# Shaping a minibinder for chorismate mutase

The target is a bacterial chorismate mutase, an enzyme of aromatic amino acid biosynthesis. Its site for this 69-residue minibinder is a helical surface mixing hydrophobic, polar and charged side chains.

Target sequence: MNNANTNPVLASKRARISDIDAGILSLLDERMRLAIEIAQIKKETGKNIEDLERETELLSDILKQNRETILEDAKVTEIWRAIFKLSKEIQEEASKKTG

Starting binder: SSDLSEEQKKEIKKIKELLEEFREYKKAGDKEKAEKTMEEIKKRLRKLKAPEDILQDLWFEIALIKHEN

Predicted complex (target, then binder):
């Protein structure tokens, strides 16, 4: 039985994707840790933790940079929507634990 | 889908109309009117009380529309 996993070029490309995915996960973790810190600062200064206008400004900057990529703006927007949602959930959960 | 009051529906419709006006001014190259229209959209969004998913969709449309060709 032929096993596609023995193709050296395919195996190399898959290994590279795995490295990239680990990097993406690491950067997401760093981003979420910063979001928690920012949320704590806002709590101490009386600002709420939600800021759709701020998120829109971030998205606009990302879409400006996206002009240099092969990615569609709508799909990039879907990705950042998920990142913002995760960030909000993590901030809310961290707030419950630290009271 | 969220349960919206008639007042919320009217305001959302107005914001969508302003987004279309922004597209038209941008296409025409009328930067001054486009900027004024965008500020009116933001003013209305800051005041709008609606479910978060609806607010997010409207706010993010601002980013998308600014980068349309």
């Amino acid at each position: 039985m032929n096993n596609a996993n023995t193709n050296p070029v395919l195996a190399s490309k898959r290994a590279r994707i795995s490295d990239i995915d680990a990097g993406i996960l690491s950067l997401l973790d760093e981003r979420m840790r910063l979001a928690i810190e920012i949320a704590q600062i806002k709590k101490e200064t009386g600002k709420n933790i939600e800021d759709l206008e701020r998120e829109t400004e971030l998205l606009s900057d990302i879409l400006k940079q996206n002009r240099e990529t092969i990615l569609e703006d709508a799909k990039v927007t879907e990705i950042w929507r998920a990142i913002f949602k995760l960030s909000k959930e993590i901030q809310e959960e961290a707030s419950k634990k630290t009271g | 889908s969220s349960d919206l009051s008639e007042e919320q529906k009217k305001e959302i419709k107005k914001i969508k109309e302003l987004l279309e006006e922004f597209r038209e001014y941008k296409k025409a190259g009328d930067k001054e009117k486009a900027e004024k229209t965008m500020e009116e959209i933001k003013k209305r969004l800051r005041k709008l009380k609606a479910p978060e998913d609806i607010l997010q969709d409207l706010w993010f449309e601002i980013a998308l529309i600014k980068h349309e060709n």

Every structure and effect on binding described here comes from computation, not experiment.

The binder docks mainly through its third helix, where mutations lie unless noted. Each design is compared with its parent, the best so far, and only improvements are carried forward. Residues belong to the binder unless marked as the target's.

## p.Asp53Glu, p.Leu64Ile and p.His67Asn

If these mutations were the only differences from the start, would binding remain the same? No, it is predicted to increase, and this design becomes the parent.

Asn67 keeps histidine's hydrogen bonds to target Ser60 and adds a backbone hydrogen bond with target Arg67. Ile64 only grazes target Leu63 and Thr77, where leucine packs, and position 53 has no steady contact either way. The compact amide may help, but its effect is not isolated.

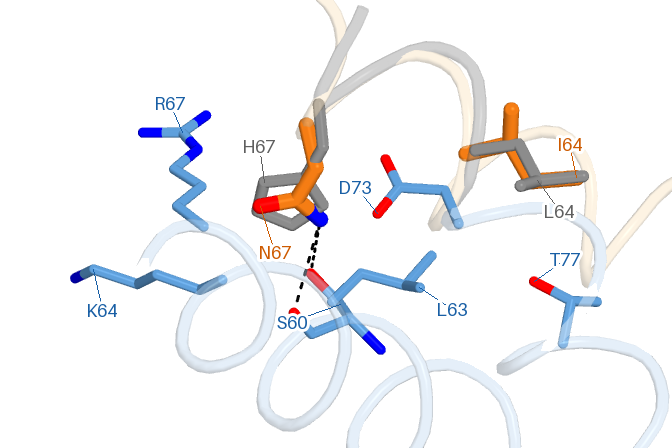
p.His67Asn and p.Leu64Ile near target Ser60, Leu63 and Arg67, with old side chains gray, new ones orange and target residues blue. Throughout, dashed lines are the polar contacts of just the one model drawn; some don't hold up in repeat predictions, and the text doesn't count them.

## p.Gln56Met and p.Glu61Gly

Is this variant a weaker or stronger partner for the target? Stronger, the prediction suggests, and both mutations are kept.

Met56 trades glutamine's hydrogen bond to target Arg81 for packing against target Arg81 and Lys85, whose long carbon stems may suit methionine. Glu53 gains salt bridges to both, while position 61 stays out of steady contact.

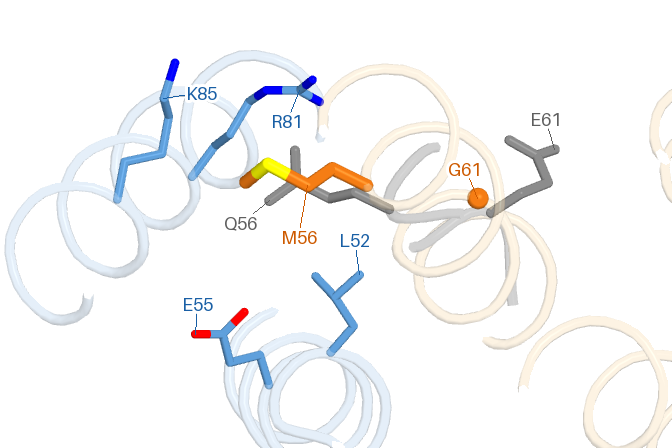
p.Gln56Met and p.Glu61Gly, with target Leu52, Arg81 and Lys85.

## p.Phe60Leu, p.Ile62Asn and p.Ala63Tyr

What consequence does this trio have for binding? Predicted binding becomes far weaker.

In the parent, Phe60 spans a patch including target Leu59 and Phe84, Ile62 meets target Thr56, and Ala63 nestles against target Leu59 and Ser60. The variant cannot be placed reliably, so lost packing and crowding are only guesses.

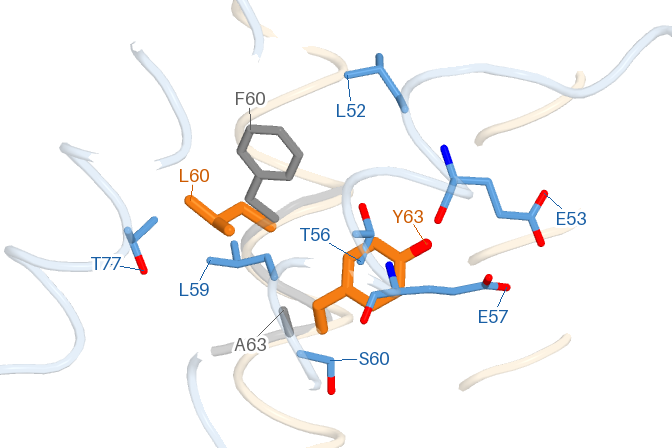
p.Phe60Leu and p.Ala63Tyr laid onto the parent's pose, near target Thr56 and Leu59.

## p.Glu52Ile, p.Leu55Met and p.Phe60Met

What is the verdict here: a help, a hindrance, or neither? A predicted hindrance.

Ile52 loses the salt bridge to target Lys88, while Met55, like leucine, rests on target Leu52. Met60 gives up the ring's contacts with target Leu52, Glu55 and Thr56, suggesting that a slim chain covers this patch less well.

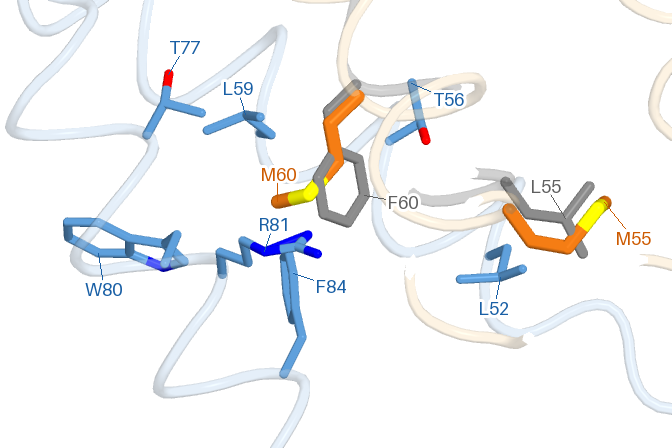
p.Phe60Met and p.Leu55Met, with target Leu52, Leu59 and Phe84.

## p.Ala63Tyr and p.Ile64Val

Would binding stay the same with only these two changes? No, it is expected to fall sharply.

No dependable pose emerges. Valine trims a residue already at the contact's edge, so the likelier cause is tyrosine's bulk replacing a methyl group beside the target helix.

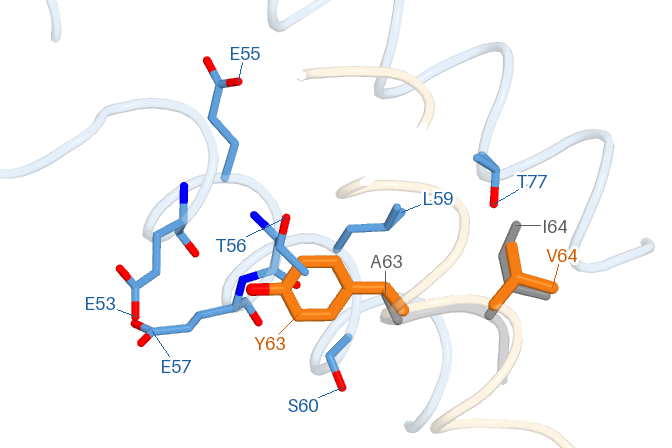
p.Ala63Tyr and p.Ile64Val laid onto the parent's pose, near target Ser60 and Thr77.

## p.Asp57Ser and p.Trp59Tyr

Does this pair make a weaker or stronger partner? Much weaker, as modelled.

Neutral Ser57 cannot keep aspartate's salt bridge to target Arg81. The smaller Tyr59 ring still meets target Leu52 and Glu53, but the packing and backbone hydrogen bond with target Thr56 disappear. Either mutation could be responsible.

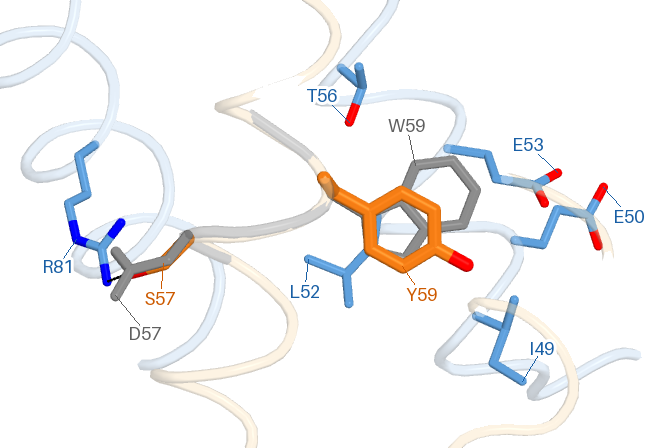
p.Trp59Tyr and p.Asp57Ser, with target Leu52, Thr56 and Arg81.

## p.Leu55Arg and p.Ala63Leu

What do these mutations do to binding? Computed binding weakens greatly.

Arg55 adds a salt bridge to target Glu50, and Leu63 reaches more of the target than alanine does. However, Phe60 loses target Leu52 and Glu55, and Trp59 loses its backbone hydrogen bond. Leucine may wedge the helices apart.

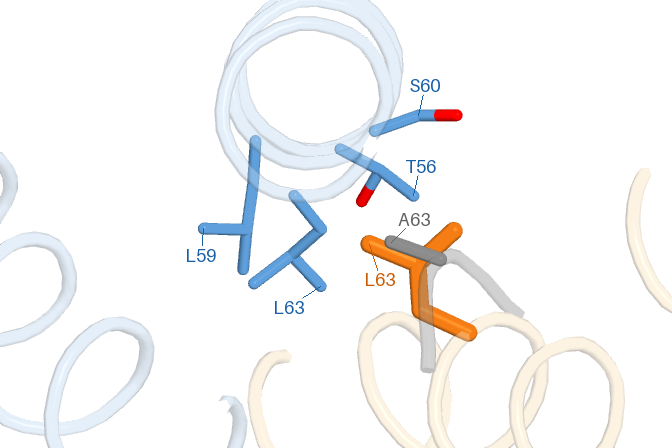
p.Ala63Leu among target Thr56, Leu59, Ser60 and Leu63.

## p.Asp57Glu and p.Ala63Phe

Is this pair a help, a hindrance, or neither? A major hindrance, by prediction.

Glutamate preserves the charge that pairs with target Arg81, whereas phenylalanine puts a ring in alanine's place. Crowding is plausible, but there is no trustworthy pose to confirm it.

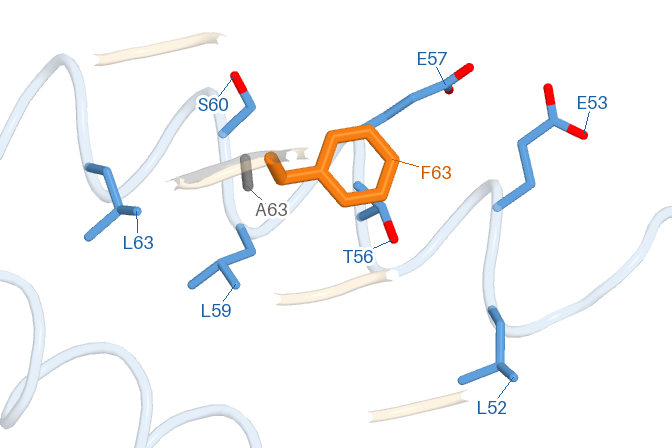
p.Ala63Phe laid onto the parent's pose, near target Leu59 and Ser60.

## p.Arg46Ile and p.Ala63Lys

If nothing else changed, would binding hold steady? No, it is predicted to drop steeply.

Isoleucine removes the second-helix charge that pairs with target Glu53, and lysine brings a long, charged chain to position 63. The docking is too uncertain to reveal new contacts.

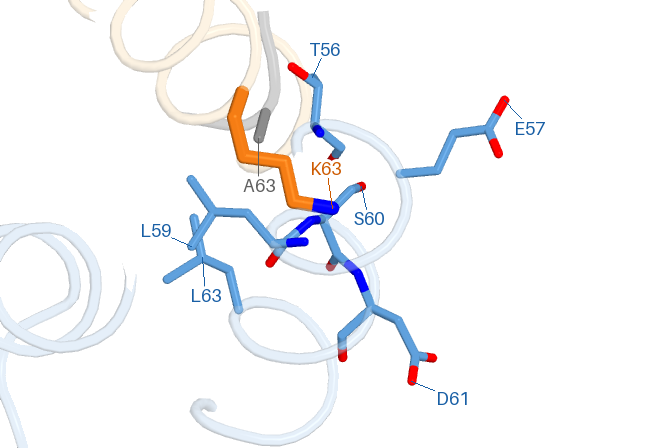
p.Ala63Lys laid onto the parent's pose, near target Leu59 and Ser60.

## p.Ser2Pro and p.Lys66Ala

Is this design a weaker or stronger partner? Stronger, as computed, and it becomes the parent.

Neither position touches the target steadily, before or after, and target Thr56 loses Ile62's packing and Trp59's backbone hydrogen bond. The contacts do not explain the gain. Proline might stiffen the opening loop, or alanine stabilize the third helix.

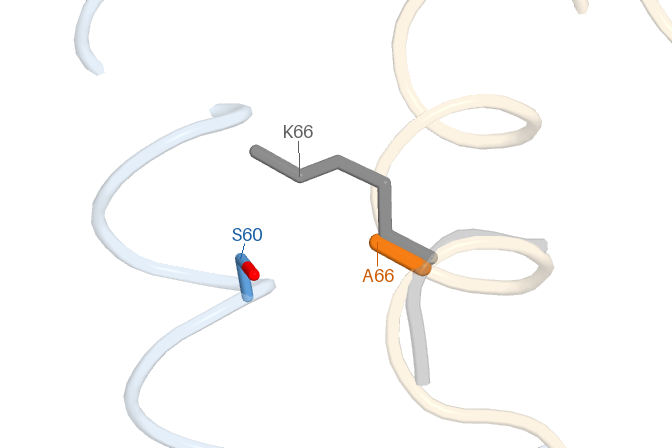
p.Lys66Ala, with target Ser60.

## p.Ala63His and p.Ile64Thr

How does binding respond to this pair? Modelled binding becomes much weaker.

Histidine may crowd target Leu59 and Ser60, while threonine makes a marginal contact position more polar. With no convincing placement, this remains an inference.

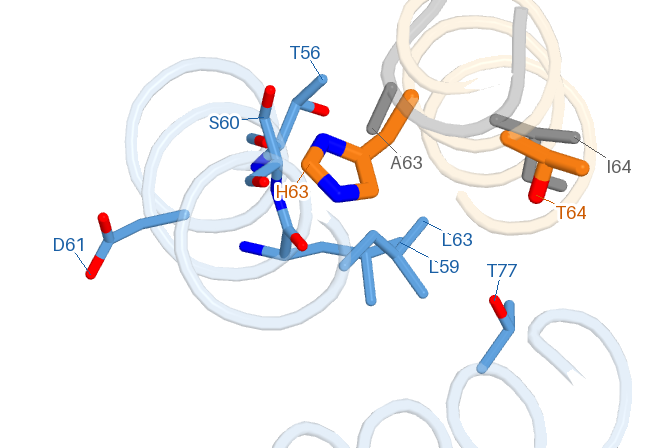
p.Ala63His and p.Ile64Thr laid onto the parent's pose, near target Ser60 and Thr77.

## p.Lys42Tyr and p.Glu52Ile

Do these mutations help, hinder, or neither? They hinder predicted binding severely.

On the second helix, Tyr42 loses lysine's faint contact with target Glu53. Ile52 exchanges the salt bridge to target Lys88 for packing against target Leu52, while Met56 and Trp59 each lose some packing. Grease seems a poor substitute for that charge pair.

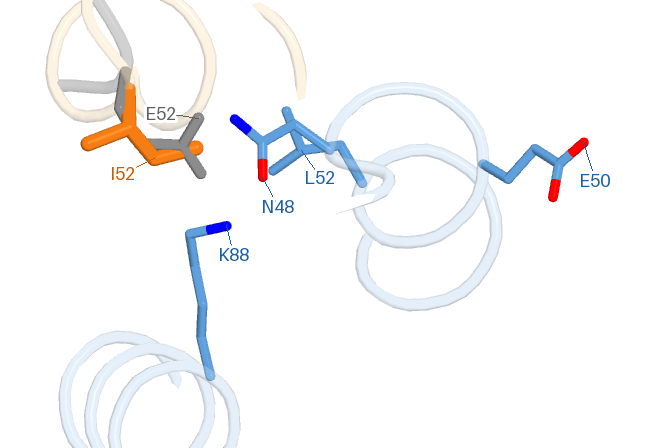
p.Glu52Ile, with target Leu52 and Lys88.

## p.Met56Gln and p.Ala63Pro

Would these changes alone leave binding as it is? No, it is expected to decrease.

Gln56 recovers its hydrogen bond to target Arg81 but loses target Lys85. Pro63 adds contact with target Thr56, yet Phe60 loses target Leu52 and Asn67 its bond to the backbone of target Ser60. Though compact, proline may distort the helix.

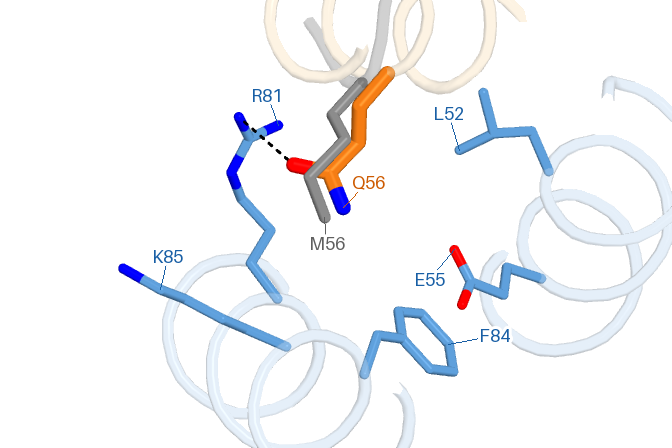
p.Met56Gln, with target Leu52, Arg81 and Lys85.

## p.Trp59Asn and p.Asn67Gln

Is the resulting partner weaker or stronger? Far weaker, the prediction indicates.

Asn59 lacks the broad ring that covers target Leu52, Glu53 and Thr56, and Gln67 lengthens the side chain facing target Ser60. Either could matter, but the variant's position on the target is unresolved.

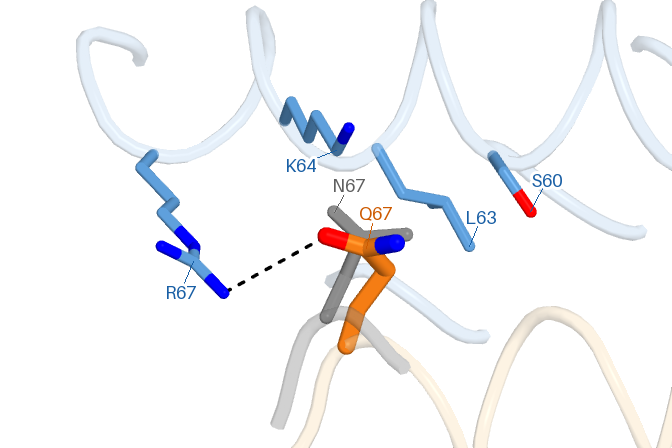
p.Asn67Gln, with target Ser60 and Arg67.

## p.Glu52Ile and p.Ala63Val

What follows for binding from these mutations? Predicted binding falls a long way.

Ile52 touches target Lys88 but cannot pair with its charge. Val63 adds target Thr56, while Asn67 loses its hydrogen bonds to target Ser60. Even a small branched residue may disturb the fit.

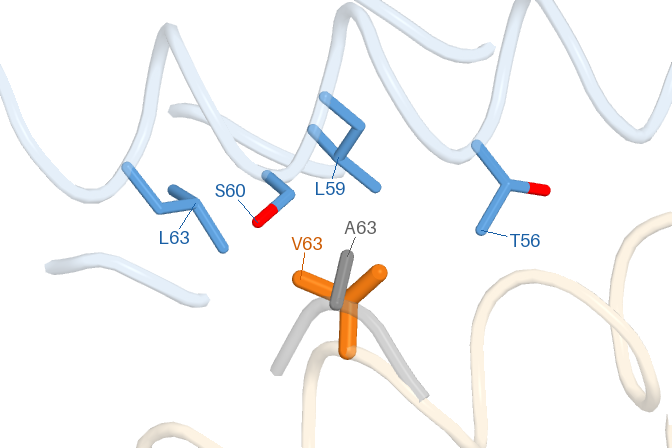
p.Ala63Val, with target Thr56, Leu59 and Ser60.

## p.Asp57Gln, p.Trp59Ser and p.Ala63Gln

Should this trio count as a help, a hindrance, or neither? A large hindrance, as modelled.

The mutations remove a charge facing target Arg81, strip away the tryptophan ring and enlarge position 63. No reliable pose shows which matters most.

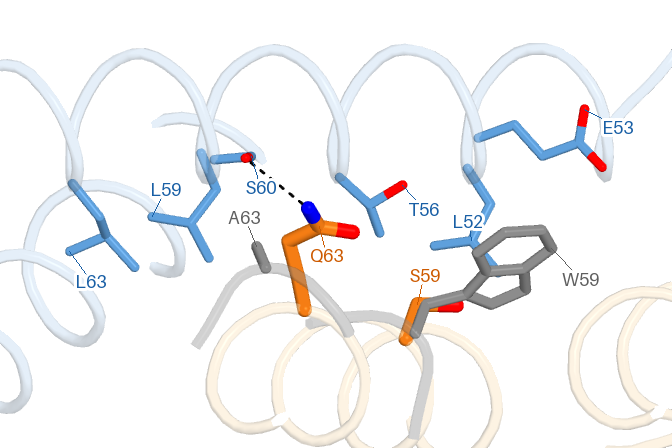
p.Ala63Gln and p.Trp59Ser, with target Leu52, Thr56 and Ser60.

## p.Ala63Val and p.Asn67Lys

With just this pair changed, would binding match the parent's? No, computed binding decreases greatly.

Lys67 gains a salt bridge to target Asp73 but forfeits the hydrogen bonds to target Ser60 and Arg67. Val63 exchanges target Leu59 for target Thr56. The new charge pair apparently cannot compensate.

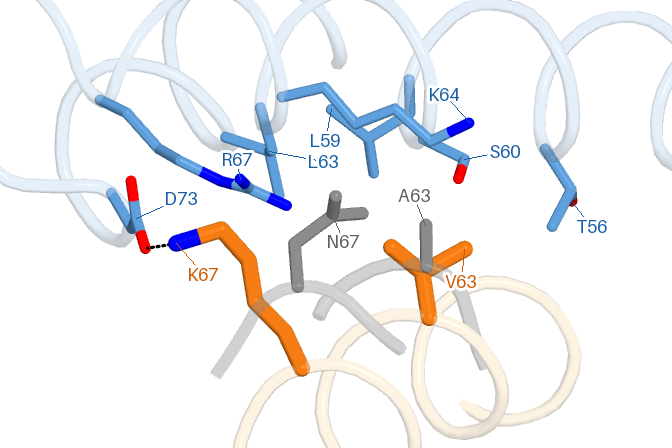
p.Asn67Lys and p.Ala63Val, with target Ser60, Arg67 and Asp73.

## p.Arg46Trp and p.Glu52Trp

Do two tryptophans make a weaker or stronger partner? Much weaker, by prediction.

Trp46 hydrogen-bonds to target Glu53, and Trp52 lies against target Glu50, Leu52 and Lys88, but both original salt bridges vanish. Although Lys42 now pairs with target Glu53, Met56 and Trp59 lose some packing. These positions seem to favor charge over bulk.

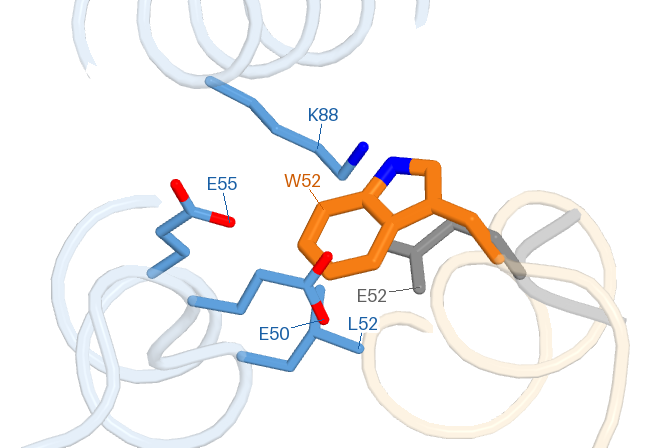
p.Glu52Trp, with target Glu50, Leu52 and Lys88.

## What this target wants

The best design is the one made by adding p.Ser2Pro and p.Lys66Ala to p.Asp53Glu, p.Gln56Met, p.Glu61Gly, p.Leu64Ile and p.His67Asn. It is predicted to bind far better than the start, through a confidently modelled interface.

Final binder: SPDLSEEQKKEIKKIKELLEEFREYKKAGDKEKAEKTMEEIKKRLRKLKAPEEILMDLWFGIAIIANEN

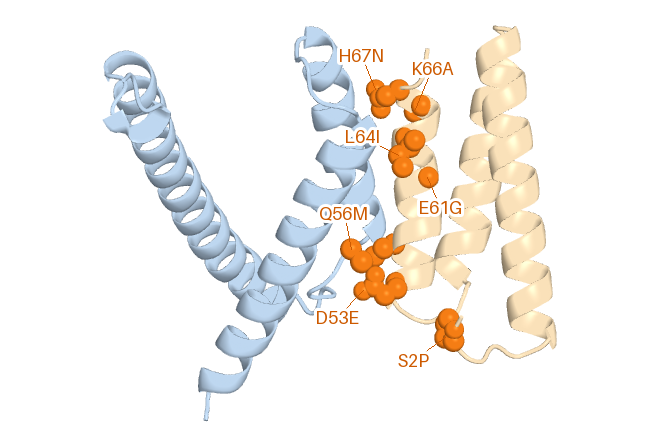
The final complex, with the target pale blue, the binder pale orange and side chains differing from the start as orange spheres.

Because mutations always come in groups, individual preferences are inferred. The predictions favor a hydrophobic face on the third helix: Leu55 and Met56 against target Leu52, and the broad aromatics Trp59 and Phe60 together covering target Thr56, Leu59 and Phe84. Around it they favor complementary charges, with Arg46 facing target Glu53, Glu52 facing target Lys88, and Glu53 and Asp57 facing the target's Arg81 and Lys85 patch. A short amide at position 67 suits target Ser60.

Above all, they favor tiny Ala63, since every design replacing it fares worse. They argue against bulk there, against shrinking the aromatics, and against trading salt bridges for extra hydrophobic contact.